Q: The target is a DUF7344 domain-containing protein.

Target sequence: MGTDQPPDTSAVFELLTDARRRYVLHHLRQSREPVDVDDLAEAIVEWEADSEPQVELDDVRAALYHVHLPKLDDASIVDFERGPGTVSLCGNLEVVEPYLEMTDDD

Starting minibinder sequence: SQKKKLKKLKKQQKKLLKKLEKKPDMSDKELNKLYKKQAKVLEKFLKVYKNASKSVKKEVKAAFKVAFRVLILILKKMDANEAANQ

The predicted pose of the binder on its target:
Amino acid sequence: MGTDQPPDTSAVFELLTDARRRYVLHHLRQSREPVDVDDLAEAIVEWEADSEPQVELDDVRAALYHVHLPKLDDASIVDFERGPGTVSLCGNLEVVEPYLEMTDDD
Amino acid sequence: SQKKKLKKLKKQQKKLLKKLEKKPDMSDKELNKLYKKQAKVLEKFLKVYKNASKSVKKEVKAAFKVAFRVLILILKKMDANEAANQ
């Protein structure tokens, strides 16, 4: 299994191209414990409300479960547990973190 | 000055972004080459950022963000090519 190997620069950039994936990583950085994916989806809906007023919770949750969290988990940047529906940061975040800071909105 | 150099590089990245937005189909080979070049640009900005003063850091982030949008567009074009081949 290649999950312990850190992603190269190309893979890091691909992971950071999506605004929701960047939001997820920023959100998880502020928590010391696993975050409920449903709570994360609600936070994304609220965060997007000003620019995306028609975004629906079910669509965000589906994108997290089927697209975004699997991609981050495959790279060992997060630990996504489908059963409990939780996600937490994982060891390869340190490779991503400098680039995440550079895309940070102040 | 370093800030003026960064503003020039940011402007160059904005021109590149607009050029790519107008460019029709690009081959995977062209996109791969451009992606590798753009990744090096982003890495260079990160190196400058680590040792920069507060005001220079602000300018580096601004330039990086434009360069990152170029990278996003390159990847979007790669995804479009992949979809067309399926």

A: All structures and binding effects discussed here are computed, not measured.

Q: In which direction does the first step, p.Tyr49Ile + p.Phe68Gln, shift the binder's affinity?

A: Downward; predicted affinity drops, so the starting design remains the parent, the best design so far. Binder Tyr49 rests on target Met102, and binder Phe68 on target Phe13, Leu16, Thr17 and Thr103. The variant cannot be placed reliably, so its contacts are unknown, but polar glutamine may suit that largely nonpolar patch poorly.

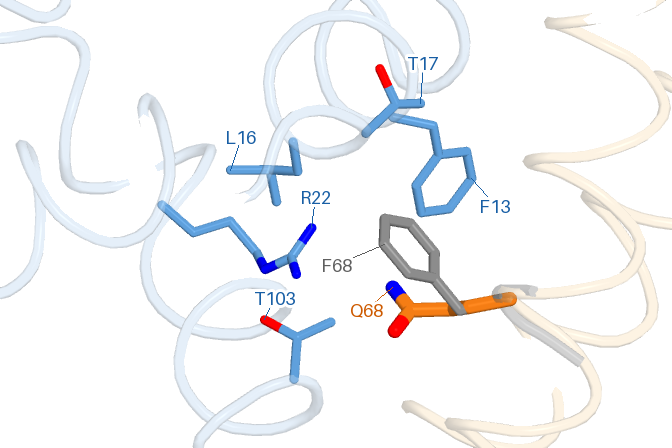
The p.Phe68Gln variant is overlaid on the parent's pose, with the old side chain gray, the new one orange, and target residues including Phe13, Leu16 and Thr17 blue. Only one of the repeated predictions is pictured each time, with dashes for its possible hydrogen bonds; the discussion ignores those that don't recur across predictions.

Q: Would p.Lys61Glu + p.Phe68Leu be a gain or a loss for binding?

A: A large predicted loss, and the parent stays. Binder Lys61, on helix 3, lies against target Met102, just before the target's acidic tail, Asp104 to Asp106. Glutamate may be repelled there. Without a trustworthy pose, and with the Phe68 ring also gone, that remains an inference.

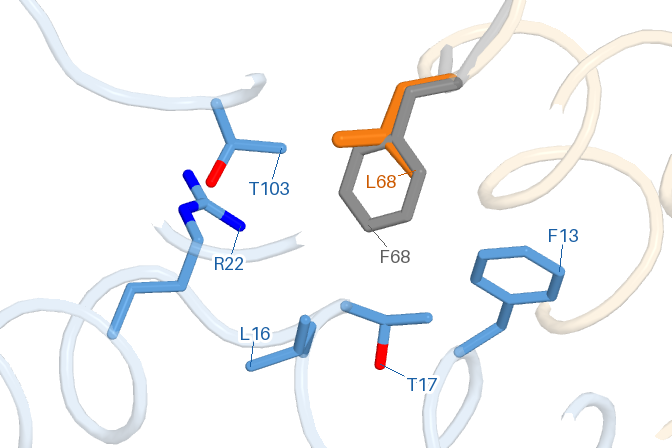
The p.Phe68Leu substitution is overlaid on the parent's pose beside target Phe13, Leu16 and Thr17.

Q: Weaker or stronger: the binder with p.Tyr35Arg + p.Lys58Pro?

A: Much stronger in the prediction, and it becomes the parent. On binder helix 2, Tyr35 hydrogen-bonds to target Ser10, whereas Arg35 lies against target Glu14 and forms a salt bridge with it. Binder position 58 has no lasting target contact before or after. The charge pairing is the likelier explanation, though proline could act indirectly through the fold.

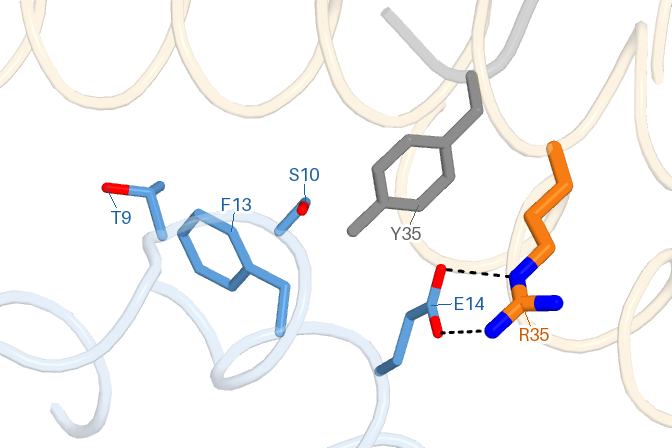
The p.Tyr35Arg substitution appears with target Ser10, Phe13 and Glu14.

Q: Does the p.Leu46Ala + p.Lys65Glu + p.Leu71Tyr variant bind less well than the parent?

A: Yes, far less well by prediction, so it is dropped. Binder Leu46 covers target Phe13, Pro98 and Tyr99, while alanine reaches only Tyr99. Binder Tyr71 keeps target Phe13 and hydrogen-bonds to the Ser10 backbone, but loses leucine's contacts with Glu14 and Thr17. Binder Glu65, like the lysine, only grazes the acidic tail. Lost packing and unfavorable charge may both contribute.

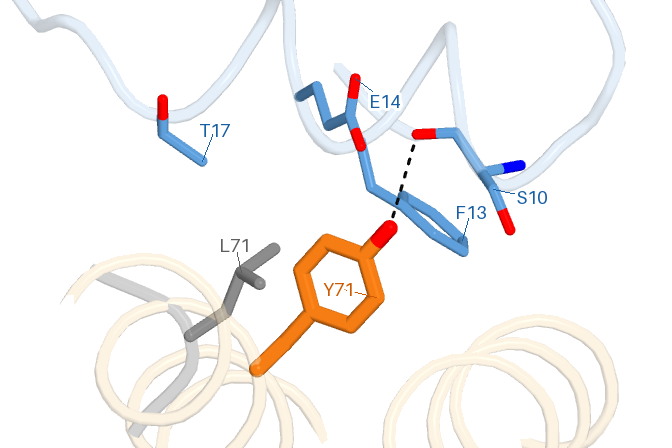
The p.Leu71Tyr substitution is shown among target Ser10, Phe13, Glu14 and Thr17.

Q: Which way does p.Arg35Glu + p.Phe45Tyr + p.Lys65His move affinity?

A: Downward; affinity is expected to drop, and the parent is kept. Binder Glu35 hydrogen-bonds to target Ser10, but puts a negative charge beside target Glu14 in place of the salt bridge, a plausible cost. Binder His65 gains a hydrogen bond to the backbone of target Met102, which either ring at binder position 45 only brushes.

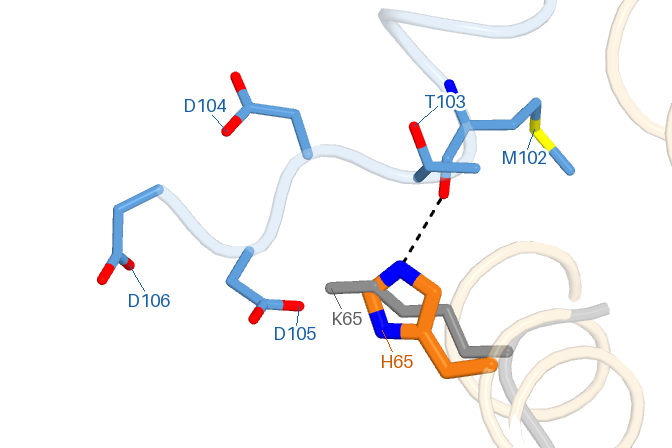
The p.Lys65His substitution is drawn beside target Met102 through Asp106.

Q: Is p.Phe68Tyr + p.Leu71Met a gain or a loss?

A: A predicted loss, leaving the parent in place. Binder Tyr68 hydrogen-bonds to target Arg22 and the Leu16 backbone, but packing at both substituted positions narrows to target Phe13 alone. Binder Arg35 also loses its salt bridge to target Glu14. The new hydrogen bonds apparently do not repay those losses.

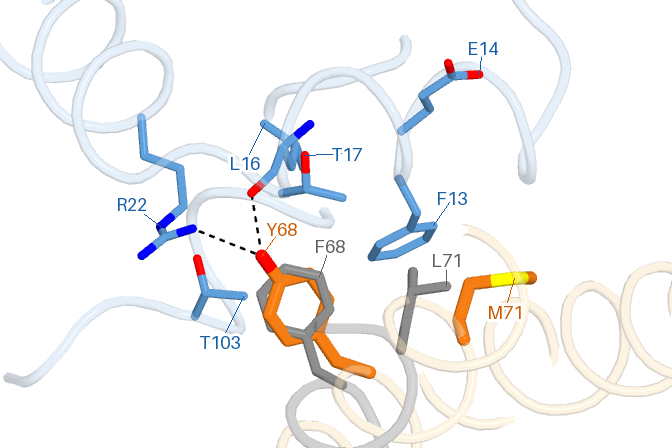
The p.Phe68Tyr + p.Leu71Met substitutions appear with target Phe13, Leu16, Thr17 and Arg22.

Q: Is binding weaker or stronger with p.Lys65Arg + p.Phe68Leu?

A: Stronger, as computed, and this is the new parent. Where lysine skims the target's tail, binder Arg65 lies against Thr103, hydrogen-bonds to the Asp104 backbone and forms a salt bridge with Asp105. Its broad guanidinium group suits such a cluster of oxygens. Binder Leu68 only brushes the patch that phenylalanine covers, so arginine may be the main contributor. Leucine's presence here also points suspicion at p.Lys61Glu in the second step.

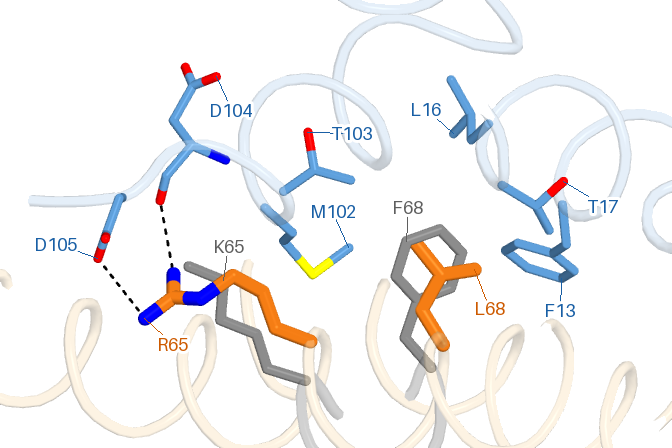
The p.Lys65Arg + p.Phe68Leu substitutions are shown with target Phe13, Leu16, Thr103, Asp104 and Asp105.

Q: Does p.Arg35Leu + p.Leu75Phe bind less well than the parent?

A: Yes, less well in the model, and it is set aside. Binder Leu35 makes no persistent contact, giving up the salt bridge to target Glu14. Binder Phe75 meets target Glu14 and Thr17 just as leucine does, so the larger ring seems to offer little compensation.

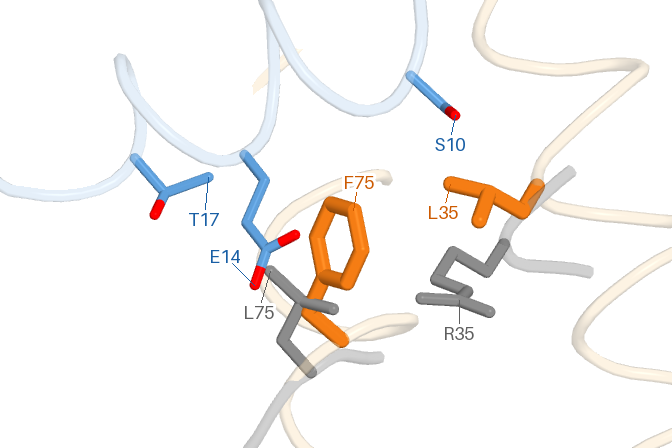
The p.Arg35Leu + p.Leu75Phe substitutions are drawn with target Ser10, Glu14 and Thr17.

Q: In which direction does p.Leu42Gly + p.Pro58Ile shift affinity?

A: Neither; predicted affinity is about unchanged, and the parent stays. Binder Gly42 gives up leucine's packing against target Phe13, but its backbone hydrogen-bonds to target Tyr99. Binder Leu68 meanwhile settles onto target Phe13 and Thr17, perhaps offsetting the loss. Binder position 58 still has no stable contact.

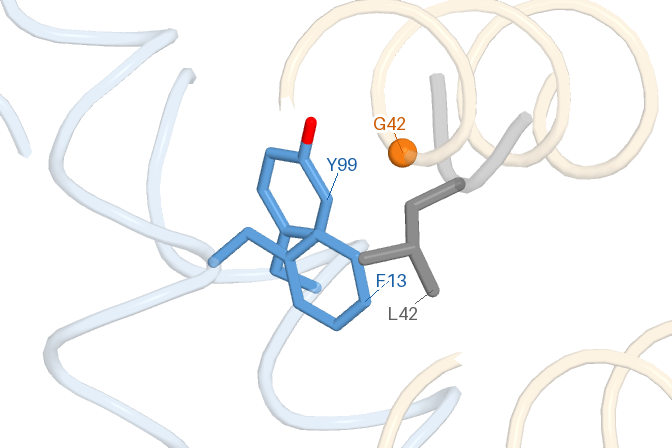
The p.Leu42Gly substitution appears beside target Phe13 and Tyr99.

Q: Would p.Glu43Tyr + p.Arg65Lys be a gain or a loss?

A: A large computed loss, so neither is kept. Binder Lys65 still touches target Thr103, but lacks arginine's bonds to Asp104 and Asp105, suggesting that positive charge alone is insufficient here. Binder Tyr43 retains target Thr9 while losing glutamate's contact with Phe13, which may also matter.

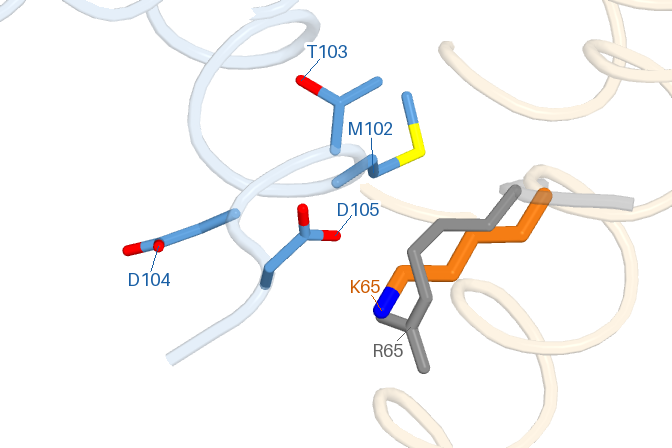
The p.Arg65Lys substitution is shown with target Met102 through Asp105.

Q: Weaker or stronger: the binder with p.Val60Leu + p.Leu71Tyr?

A: Far weaker by prediction, and the parent holds. Binder Leu60 rests on target Met102, which valine hardly reaches. However, binder Tyr71 again loses target Glu14 and Thr17, and binder Arg35 loses its salt bridge. Tyrosine may be too bulky for this spot, although neither step containing it tests it alone.

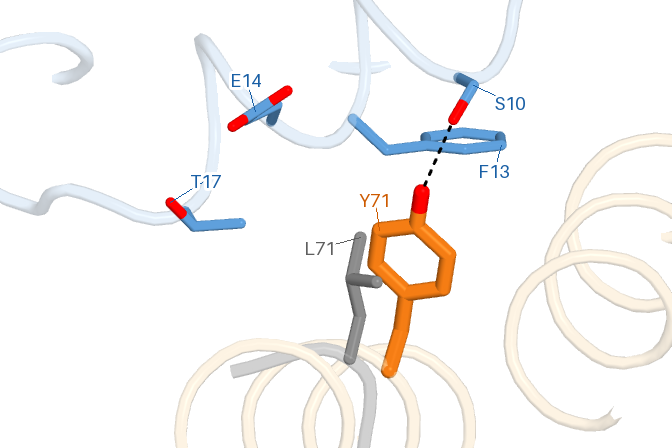
The p.Leu71Tyr substitution is drawn with target Ser10, Phe13, Glu14 and Thr17.

Q: Does the p.Ala39Tyr + p.Leu68Asn variant bind less well than the parent?

A: Yes, it is predicted to, and it is dropped. Binder Tyr39 extends alanine's contact with target Ser10 to Phe13 and Glu14, hydrogen-bonding to the latter. Binder Asn68 trades light contacts around target Leu16 for a hydrogen bond to target Tyr99. Elsewhere, binder Phe45, Leu46 and Lys61 lose packing against target Met102, Tyr99 and Asp104 respectively, which may outweigh the additions.

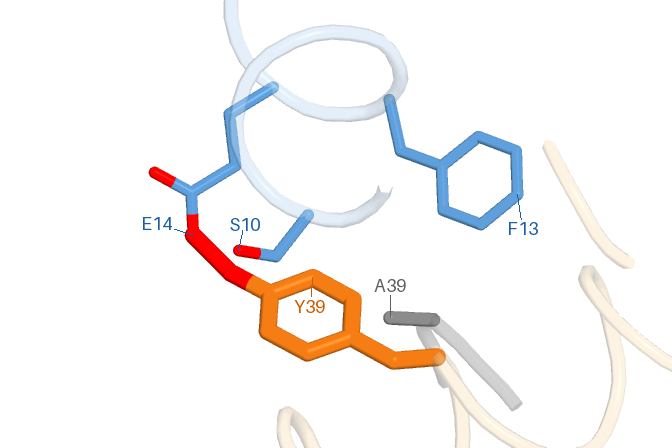
The p.Ala39Tyr substitution appears with target Ser10, Phe13 and Glu14.

Q: Which way does affinity move with p.Arg35Phe + p.Glu43Phe?

A: Sharply downward in the prediction, so the parent remains. Binder Phe35 touches target Ser10 but cannot form the salt bridge with Glu14. Binder Phe43 keeps target Thr9 and gains a backbone hydrogen bond to Tyr99, yet loses Phe13. This fits the earlier losses involving removal of binder Arg35 or a ring at position 43.

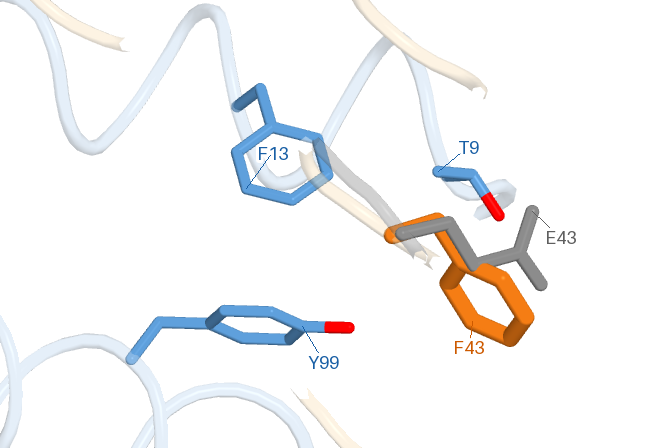
The p.Glu43Phe substitution is shown near target Thr9, Phe13 and Tyr99.

Q: Is p.Lys61Gln + p.Phe64Tyr a gain or a loss?

A: A large predicted loss, and the parent is unchanged. Binder Gln61 keeps target Met102 and hydrogen-bonds to the Glu101 backbone, but forfeits lysine's salt bridge with Asp106. Binder Tyr64 gains a hydrogen bond to target Thr103 and loses contact with Tyr99. The missing charge and the cost of burying a hydroxyl are both possible causes.

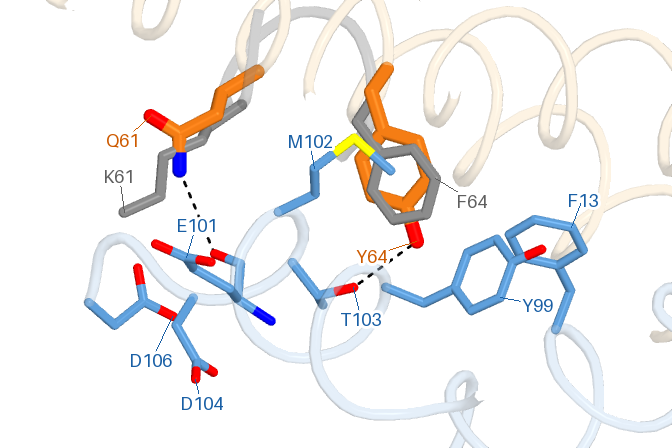
The p.Lys61Gln + p.Phe64Tyr substitutions appear with target Tyr99, Glu101, Met102, Thr103 and Asp106.

Q: Is binding weaker or stronger with p.Ala39His + p.Val48Ala + p.Ile72Thr?

A: Stronger, as modelled, and the variant becomes the parent. Binder Ala39 touches only target Ser10, while histidine fits against both Ser10 and Glu14 and hydrogen-bonds to each. Binder Thr72 keeps isoleucine's contact with target Thr17, and binder position 48 has no regular contact either way. A compact polar ring plausibly suits this polar pair, though its effect is not isolated.

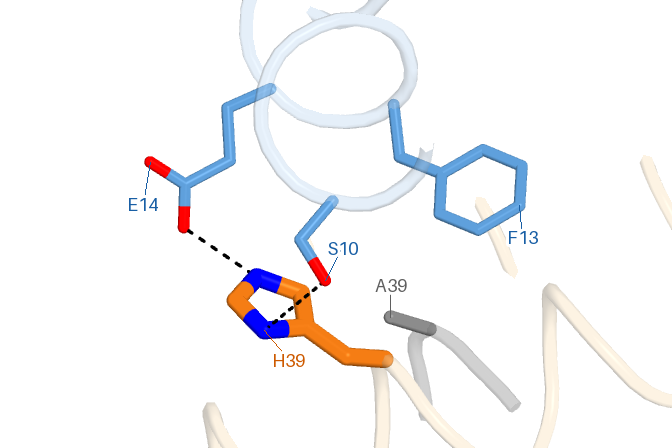
The p.Ala39His substitution is drawn beside target Ser10, Phe13 and Glu14.

Q: Does p.Lys22Ala + p.Glu59Ala bind less well than the parent?

A: No, about as well by prediction, and the parent is retained. Binder positions 22, on helix 1, and 59, on helix 3, make no sustained target contact before or after, consistent with so little change.

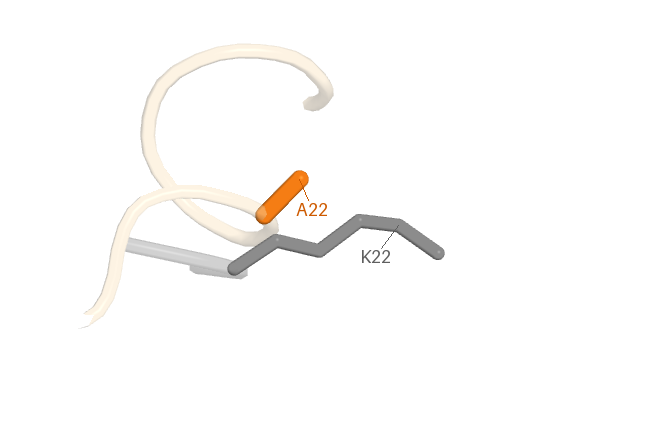
The p.Lys22Ala substitution is shown with no target residue near enough to draw.

Q: Which design is best overall?

A: The one carrying p.Tyr35Arg + p.Ala39His + p.Val48Ala + p.Lys58Pro + p.Lys65Arg + p.Phe68Leu + p.Ile72Thr. It is predicted to bind far better than the start, with a confidently modelled interface.

Final sequence: SQKKKLKKLKKQQKKLLKKLEKKPDMSDKELNKLRKKQHKVLEKFLKAYKNASKSVKPEVKAAFRVALRVLTLILKKMDANEAANQ

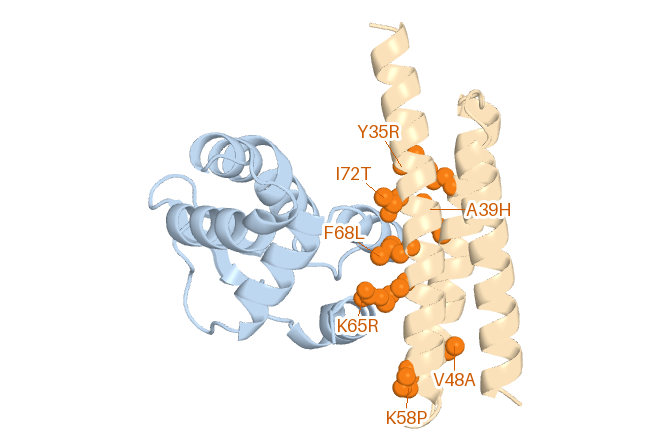
The final complex shows the target in pale blue and the binder in pale orange, with side chains that differ from the start as orange spheres.

Q: What does this target want from a binder?

A: The predictions favor a nonpolar center flanked by positive charges. In the center, binder Leu42, Leu46, Phe64 and Leu71 gather around target Phe13, with Leu46 and Phe64 also meeting target Met102. Binder Leu68 covers target Leu16 and Thr17.

On one flank, they favor binder Arg35 paired with target Glu14, and binder His39 hydrogen-bonded to target Ser10 and Glu14. On the other, they favor binder Lys61 and Arg65, paired with target Asp106 and Asp105 respectively.

They disfavor variants that remove or reverse those binder charges, return position 65 to lysine, shrink Leu46, put aromatic rings at 43 or 71, or add polar groups at 64 or 68. Because substitutions come in groups, these preferences are inferences, but added hydrogen bonds repeatedly fail to rescue predicted binding when salt bridges or central packing are lost.